# Side-chain swaps in a nanobody against peptidyl-tRNA hydrolase

The starting design is a 125-residue nanobody modelled against peptidyl-tRNA hydrolase. Nothing here has been assayed: structures and effects on binding are all computed.

Target: MKQVIAARTDIGMGQGKLAAQVAHASLNAYEYTDDRAVRRWKDEGQTKVVVKVGSERELYERSEEAKRAGLPTGLISDAGRTQLEPGTPTALAIGPAPDADVDQITGDLSLF

Starting binder: EVQLVESGGGLVQPGGSLRLSCAASGFRSSPYYGAWFRQAPGKEREGVSGINTGSGDTYYADSVKGRFTISSDNAKNTVYLQMNSLRPEDTAVYYCARIYLNNGGFLYPIFYQYWGKGTLVTVSS

Co-folded model of the target and the binder:
């Protein structure tokens, strides 16, 4: 069981902002994960891996792929000007789920 | 297992009213942003209304402001959409969705993972 968080490298987030967005994505995906999967992930040490993505488009594509695979996701944006406007997507968490399932979506992405 | 189930769709005359319900099960009890989206034939799914179940704040697309009212019953884990003064252009499949609270973009489908199967609303003269 692991969670992989893809964070954007193309938008110049400072380290503190990046860390906060990664944490927010992690919690968001966790909220969608069933209790049995969460328990197993916690028993295994709540493994998290942070990886790079280079564009907004790639972040959206990976999000849609993970959703189609039935995996828990958390796509995080920086705030828009209103609740009706999209914000800038900054990070995507996938899982917690079995390592092989998460790797199908993120296994080609470089570690941060 | 998480589920969202819409109900209350149907055929209605222009100027009529319908009330949609979205019952949820299997979700954690954290505050969430509940939303209604709709998709007309040949169109992309669009945001209609949203509610922050923590603060009670509500949001509406310009095309429905003053006609539609979103509300929640947190004890029943249900979100409602009261649709008044219905028009033919409101004809669509209506979907409910939810996201745990997040920094923005709440009426854009890309941010939502879980969706109901939809309920058809037909407004016909």
């Amino acid at each position: 069981m692991k969670q992989v968080i893809a964070a954007r490298t193309d938008i110049g987030m400072g380290q503190g902002k990046l860390a906060a967005q990664v944490a927010h994505a992690s919690l968001n995906a966790y909220e969608y994960t069933d209790d049995r999967a969460v328990r197993r992930w916690k028993d295994e040490g709540q493994t998290k891996v942070v990886v790079k993505v280079g564009s907004e488009r790639e972040l959206y594509e990976r999000s849609e792929e993970a959703k189609r695979a039935g995996l828990p996701t958390g796509l995080i944006s920086d705030a828009g000007r209103t609740q009706l406007e999209p914000g800038t997507p900054t990070a995507l968490a996938i899982g917690p789920a079995p390592d092989a399932d998460v790797d199908q979506i993120t296994g080609d992405l470089s570690l941060f | 297992e998480v589920q969202l189930v819409e109900s209350g769709g149907g055929l209605v005359q222009p100027g009529g009213s319908l009330r949609l319900s979205c019952a949820a099960s299997g979700f954690r009890s954290s505050p969430y942003y509940g939303a209604w989206f709709r998709q007309a034939p040949g169109k992309e799914r669009e945001g209609v209304s949203g509610i922050n179940t923590g603060s009670g704040d509500t949001y509406y697309a310009d095309s429905v402001k003053g006609r539609f009212t979103i509300s929640s019953d947190n004890a029943k884990n249900t979100v409602y959409l009261q649709m008044n003064s219905l028009r033919p252009e409101d004809t669509a499949v209506y979907y409910c969705a939810r996201i745990y609270l997040n920094n923005g973009g709440f009426l854009y489908p890309i941010f939502y993972q879980y969706w109901g199967k939809g309920t058809l609303v037909t407004v016909s003269s």

Numbering runs sequentially along each chain, without an antibody scheme. The binder's CDR1 lies against target residues Y30 to D35, and CDR2 touches a target loop at Q83 and L84. CDR3 spreads from the target helix bearing Y32 across the strand around L75 to the helix bearing K67. Each variant is compared with the parent sequence, the best design up to that point.

## 1. F27T

Does F27T weaken the interaction between binder and target?

Prediction: No, it is essentially unaffected.

In CDR1, F27 rests on target Y32, while the smaller threonine finds no lasting partner. Contacts shift in CDR3 too, so either the ring contributes little or those shifts compensate. F27 stays.

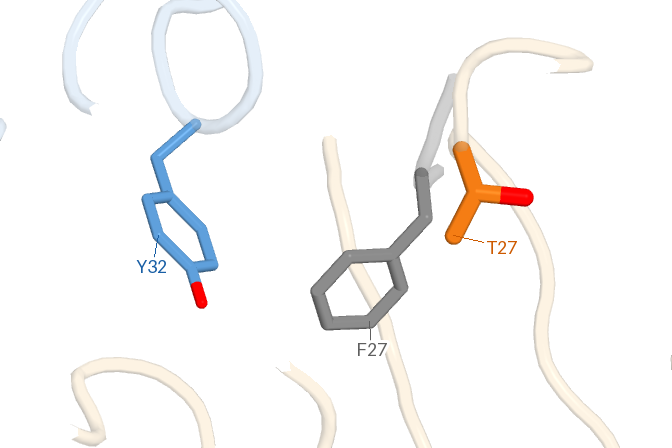
F27T near target Y32, with the old side chain gray, the new one orange and target residues blue. Only one of the repeated predictions is pictured each time, with dashes for its possible hydrogen bonds; the text follows the consensus of the predictions, so the two can differ.

## 2. Y100P

Is the Y100P variant a stronger or a weaker binder than the parent sequence?

Prediction: A much stronger one.

In CDR3, Y100 packs against target E31 and makes a backbone hydrogen bond to Y32. Proline gives up that bond but nestles against N28, E31 and Y32, and binder N102 gains hydrogen bonds to target H24 and N28. Proline's rigid ring may hold the loop in a shape that presents N102. The swap is carried forward.

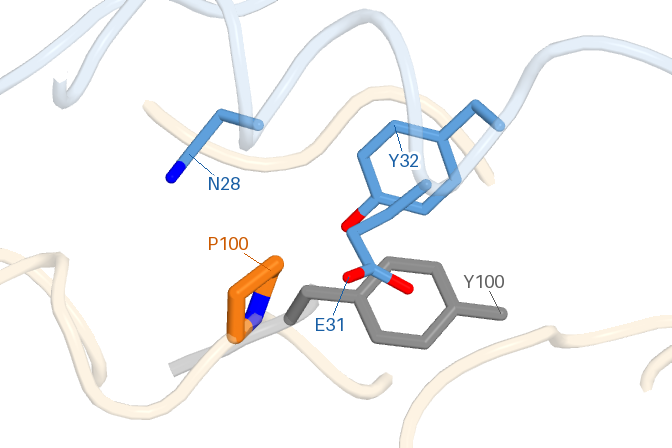
Y100P with target N28, E31 and Y32.

## 3. Y114E

Is Y114E expected to increase affinity for the target?

Prediction: No; no real change is expected.

Both tyrosine and glutamate at this late CDR3 position lean on target Y32, suggesting that the contact does not need an aromatic ring. The parent sequence is unchanged.

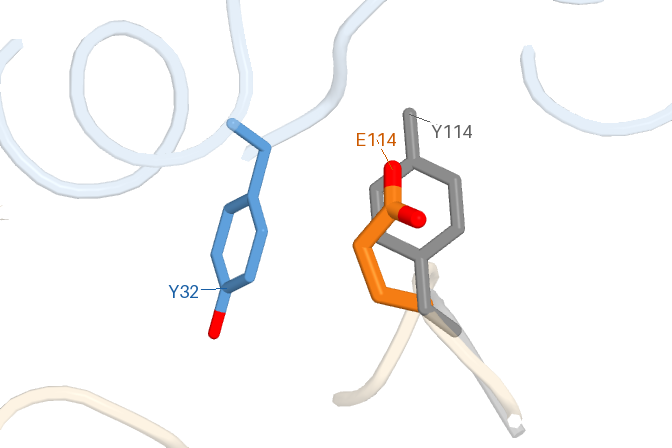
Y114E beside target Y32.

## 4. Y112W

Is binding diminished in the Y112W variant?

Prediction: Yes, diminished.

Y112 in CDR3 hydrogen-bonds to target K67 through its backbone, and tryptophan keeps no regular contact. The larger ring may displace the main chain, though the contacts do not show how. Y112 is retained.

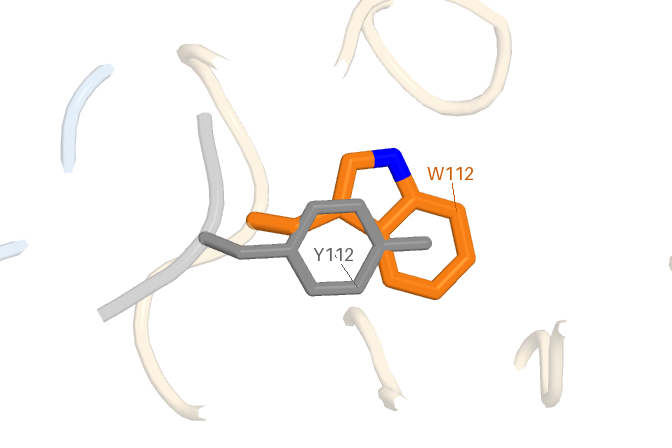
Y112W, with no target residue close enough to be drawn.

## 5. N102L

Should I prioritize N102L when choosing which binders to make?

Prediction: No, deprioritize it; binding falls.

N102 in CDR3 hydrogen-bonds to H24 and N28 on a target helix. Leucine is similar in size, but its side chain cannot form such bonds and packs on target L27 instead. Neighboring binder N103 also lets go of N28. Hydrophobic contact seems a poor substitute here, and N102 stays.

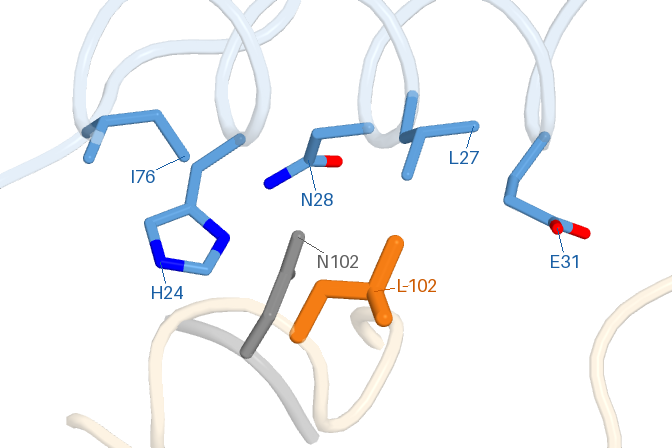
N102L among target H24, L27, N28, E31 and I76.

## 6. P100V

Does P100V weaken the interaction?

Prediction: Yes, greatly.

Valine restores the backbone bond to target Y32 that tyrosine made, but of proline's packing partners it keeps only E31. Binder N102 loses its hold on H24 and N28. That hold is absent with both tyrosine and valine, supporting the idea that proline shapes CDR3. P100 remains.

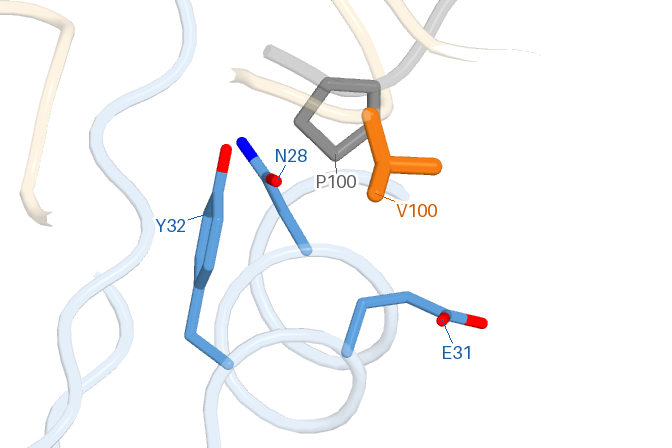
P100V with target N28, E31 and Y32.

## 7. I99Y

Which better describes the I99Y variant: stronger than the parent sequence, or weaker?

Prediction: Weaker.

I99 in CDR3 only grazes target N28 and Y32. Tyrosine adds hydrogen bonds to N28 and the L75 backbone, but binder N103 loses its bonds to those same partners, and N102 loses its bond to H24. The tyrosine appears to compete with its own loop, and is not adopted.

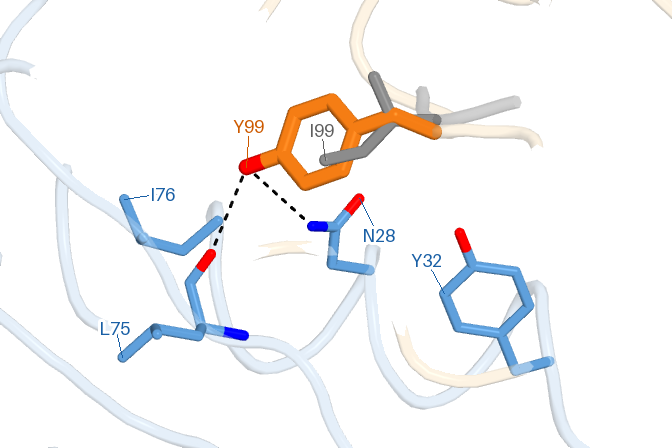
I99Y near target N28, Y32, L75 and I76.

## 8. R28I

Is R28I expected to raise affinity?

Prediction: No; a large decrease is expected.

R28 in CDR1 forms a salt bridge with target D35, hydrogen-bonds to the backbone of Y30 and T33, and packs along Y30, E31 and V38. Isoleucine has neither the charge nor the reach, which probably explains the drop. The variant cannot be placed reliably on the target, so its contacts are unknown. R28 is kept.

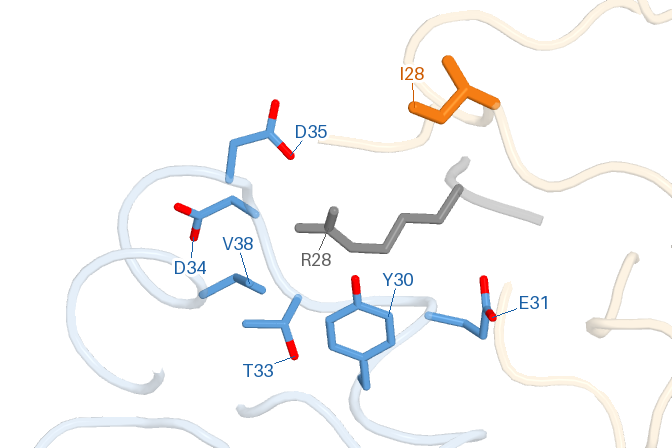
R28I overlaid on the parent's pose, with target Y30, E31, T33, D34, D35 and V38.

## 9. N103T

Is binding diminished in the N103T variant?

Prediction: Yes, it is reduced.

N103 in CDR3 links target N28 to the nearby strand, hydrogen-bonding to N28 and the backbone of L75 and S77 while packing on I76. In this parent, the shorter threonine settles on none of them, and binder Y108 and F111 lose contacts as well. The swap is set aside.

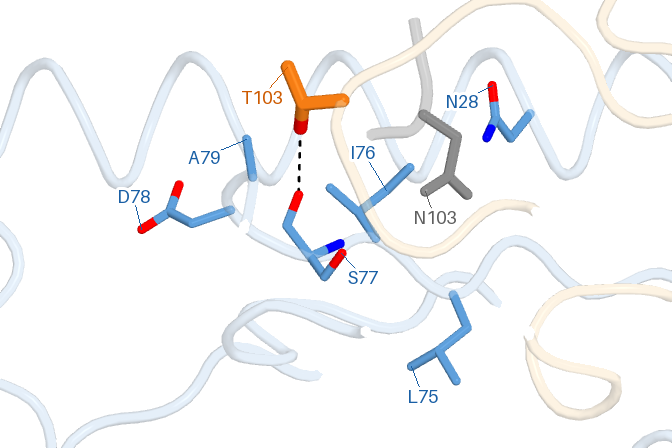
N103T with target N28 and L75 through A79.

## 10. Q113Y

Should I prioritize Q113Y?

Prediction: Yes, prioritize it; binding rises.

Q113 in CDR3 packs on target P72 and T73 and hydrogen-bonds to L71 and T73. Tyrosine extends the packing to Y32 and L71 and bonds to the G70 backbone instead. A flat ring tipped with a hydroxyl plausibly suits this partly nonpolar patch edged by exposed backbone. Elsewhere, binder N103 loses its bond to target N28. Y113 joins P100 in the parent sequence.

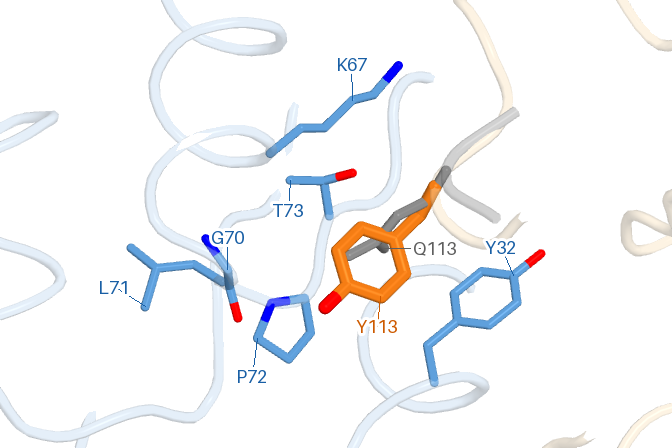
Q113Y among target Y32, K67 and G70 through T73.

## 11. N102T

Does N102T weaken the interaction?

Prediction: Yes, by a wide margin.

Threonine only brushes target H24 and N28, where this CDR3 asparagine hydrogen-bonds to both. Its hydroxyl probably sits too near the main chain to stand in for the amide, so polarity alone seems insufficient. N102 stays.

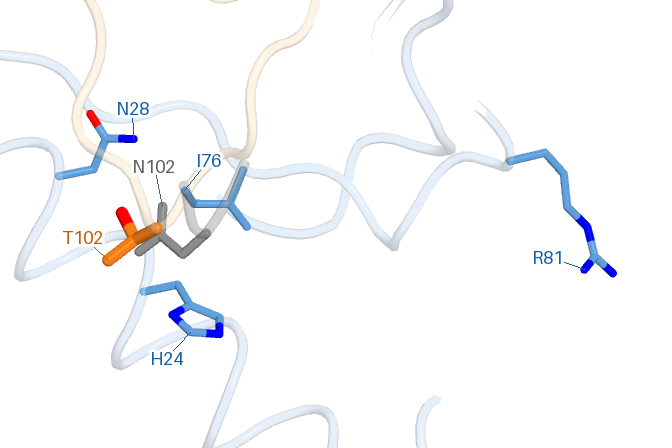
N102T with target H24, N28, I76 and R81.

## 12. Y113W

Is the Y113W variant a stronger or a weaker binder than its parent?

Prediction: A weaker one.

Tryptophan covers much the same target patch, adding K67 and dropping T73, but the hydrogen bond to the G70 backbone disappears. Extra ring area apparently does not repay the loss of tyrosine's hydroxyl. Y113 is retained.

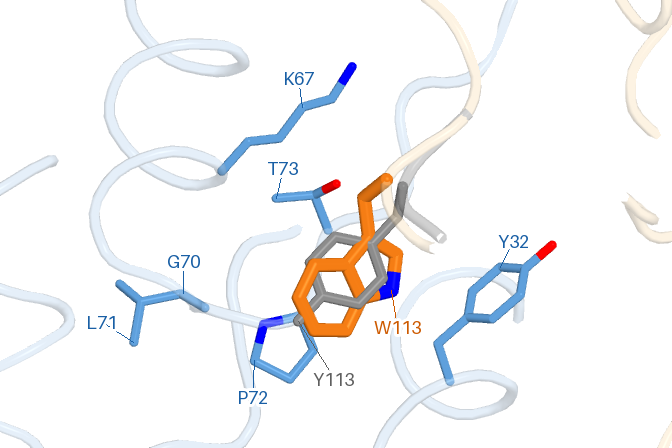
Y113W among target Y32, K67 and G70 through T73.

## 13. N102Q

Is N102Q expected to increase affinity?

Prediction: No; a steep decrease is expected.

Glutamine carries the same amide a carbon farther out. It misses the bonds to target H24 and N28, lying only loosely against N28 and the L75 to S77 strand. Taken with leucine and threonine, this suggests the site needs both an amide and asparagine's length. The parent keeps N102.

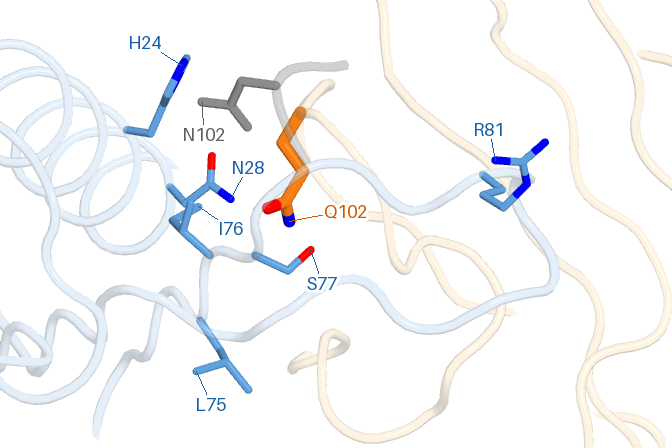
N102Q near target H24, N28, L75, I76, S77 and R81.

## 14. Y108H

Is binding diminished in the Y108H variant?

Prediction: Yes, diminished.

Y108 in CDR3 lies along the target loop of L84, E85 and P86 and hydrogen-bonds to the L84 backbone. Histidine touches only P86, probably because it is too short to span the loop. Y108 stays.

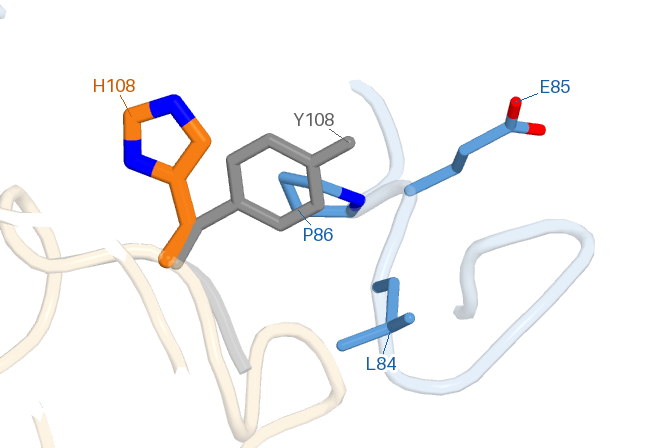
Y108H against target L84, E85 and P86.

## 15. Y59A

Should I prioritize Y59A?

Prediction: No, deprioritize it; binding falls.

At this CDR2 position, tyrosine and alanine alike make only glancing contact with target L84, so the contacts do not explain the loss. Y59 is kept.

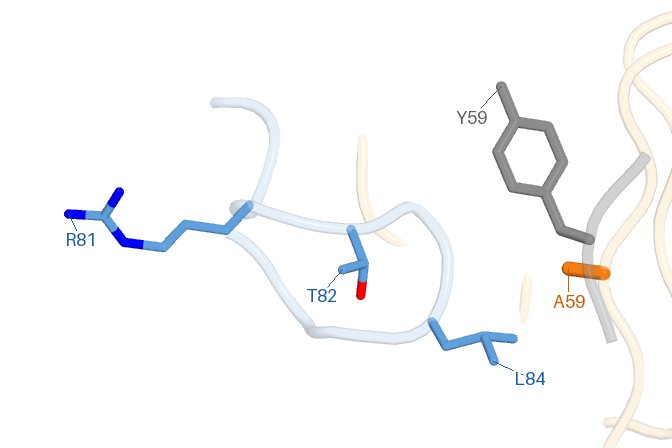
Y59A near target R81, T82 and L84.

## 16. N103T

Does N103T weaken the interaction when the parent sequence carries Y113?

Prediction: No, the interaction tightens.

Threonine now keeps asparagine's packing on target I76 and its hydrogen bond to the S77 backbone, though not the bond to L75. The same swap lowered predicted binding in variant 9, whose parent differed only in having Q113. With Y113 present, N103 has already lost its bond to target N28, so replacing it may cost less. That does not fully account for the gain. T103 is carried forward.

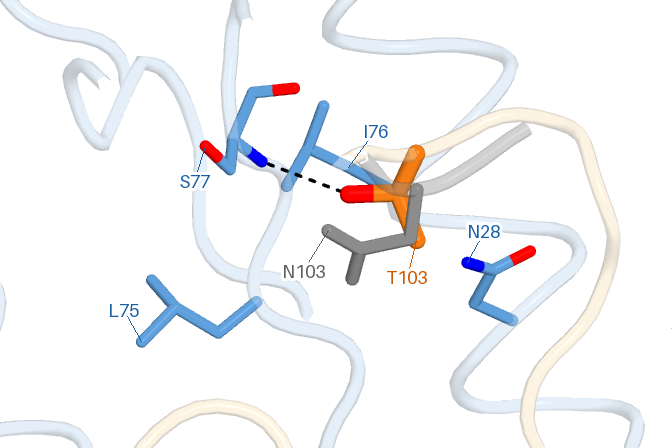
N103T with target N28, L75, I76 and S77.

## What the target wants from a binder

The best design combines Y100P, Q113Y and N103T. It is predicted to bind far better than the start, with a confidently modelled interface.

Final binder: EVQLVESGGGLVQPGGSLRLSCAASGFRSSPYYGAWFRQAPGKEREGVSGINTGSGDTYYADSVKGRFTISSDNAKNTVYLQMNSLRPEDTAVYYCARIPLNTGGFLYPIFYYYWGKGTLVTVSS

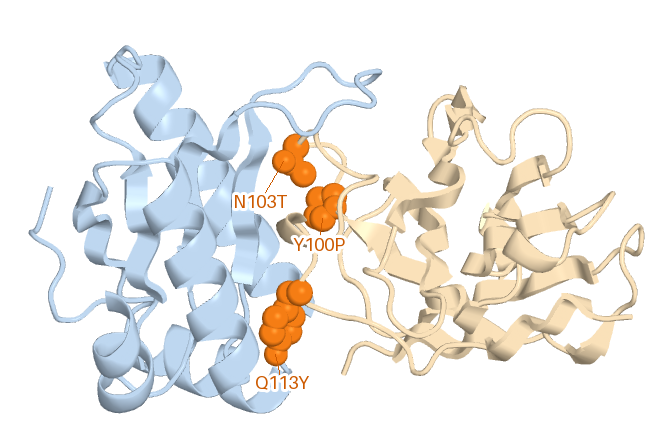
The final complex, with the target pale blue, the binder pale orange and side chains that differ from the start as orange spheres.

Along the target surface from H24 to D35, the predictions favor binder R28 to pair with D35, a proline at 100 that seems to shape CDR3, and asparagine at 102 to bond with H24 and N28. They favor tyrosine at 108 and 113, where it combines packing with a hydrogen bond to the target backbone, at L84 and G70 respectively. At 103, facing target I76 and S77, threonine is preferred with Y113 and asparagine with Q113.

Binder I110 and F111 pack around target Y60 but were never varied. Positions 27 and 114 each tolerate the swap tried.

The predictions argue most strongly against replacing R28, P100 or N102. They also disfavor larger side chains at 99 and 112, tryptophan at 113, and smaller ones at 59 and 108. A swap is best judged in the sequence that will carry it, since a change elsewhere in the loop can reverse its predicted effect.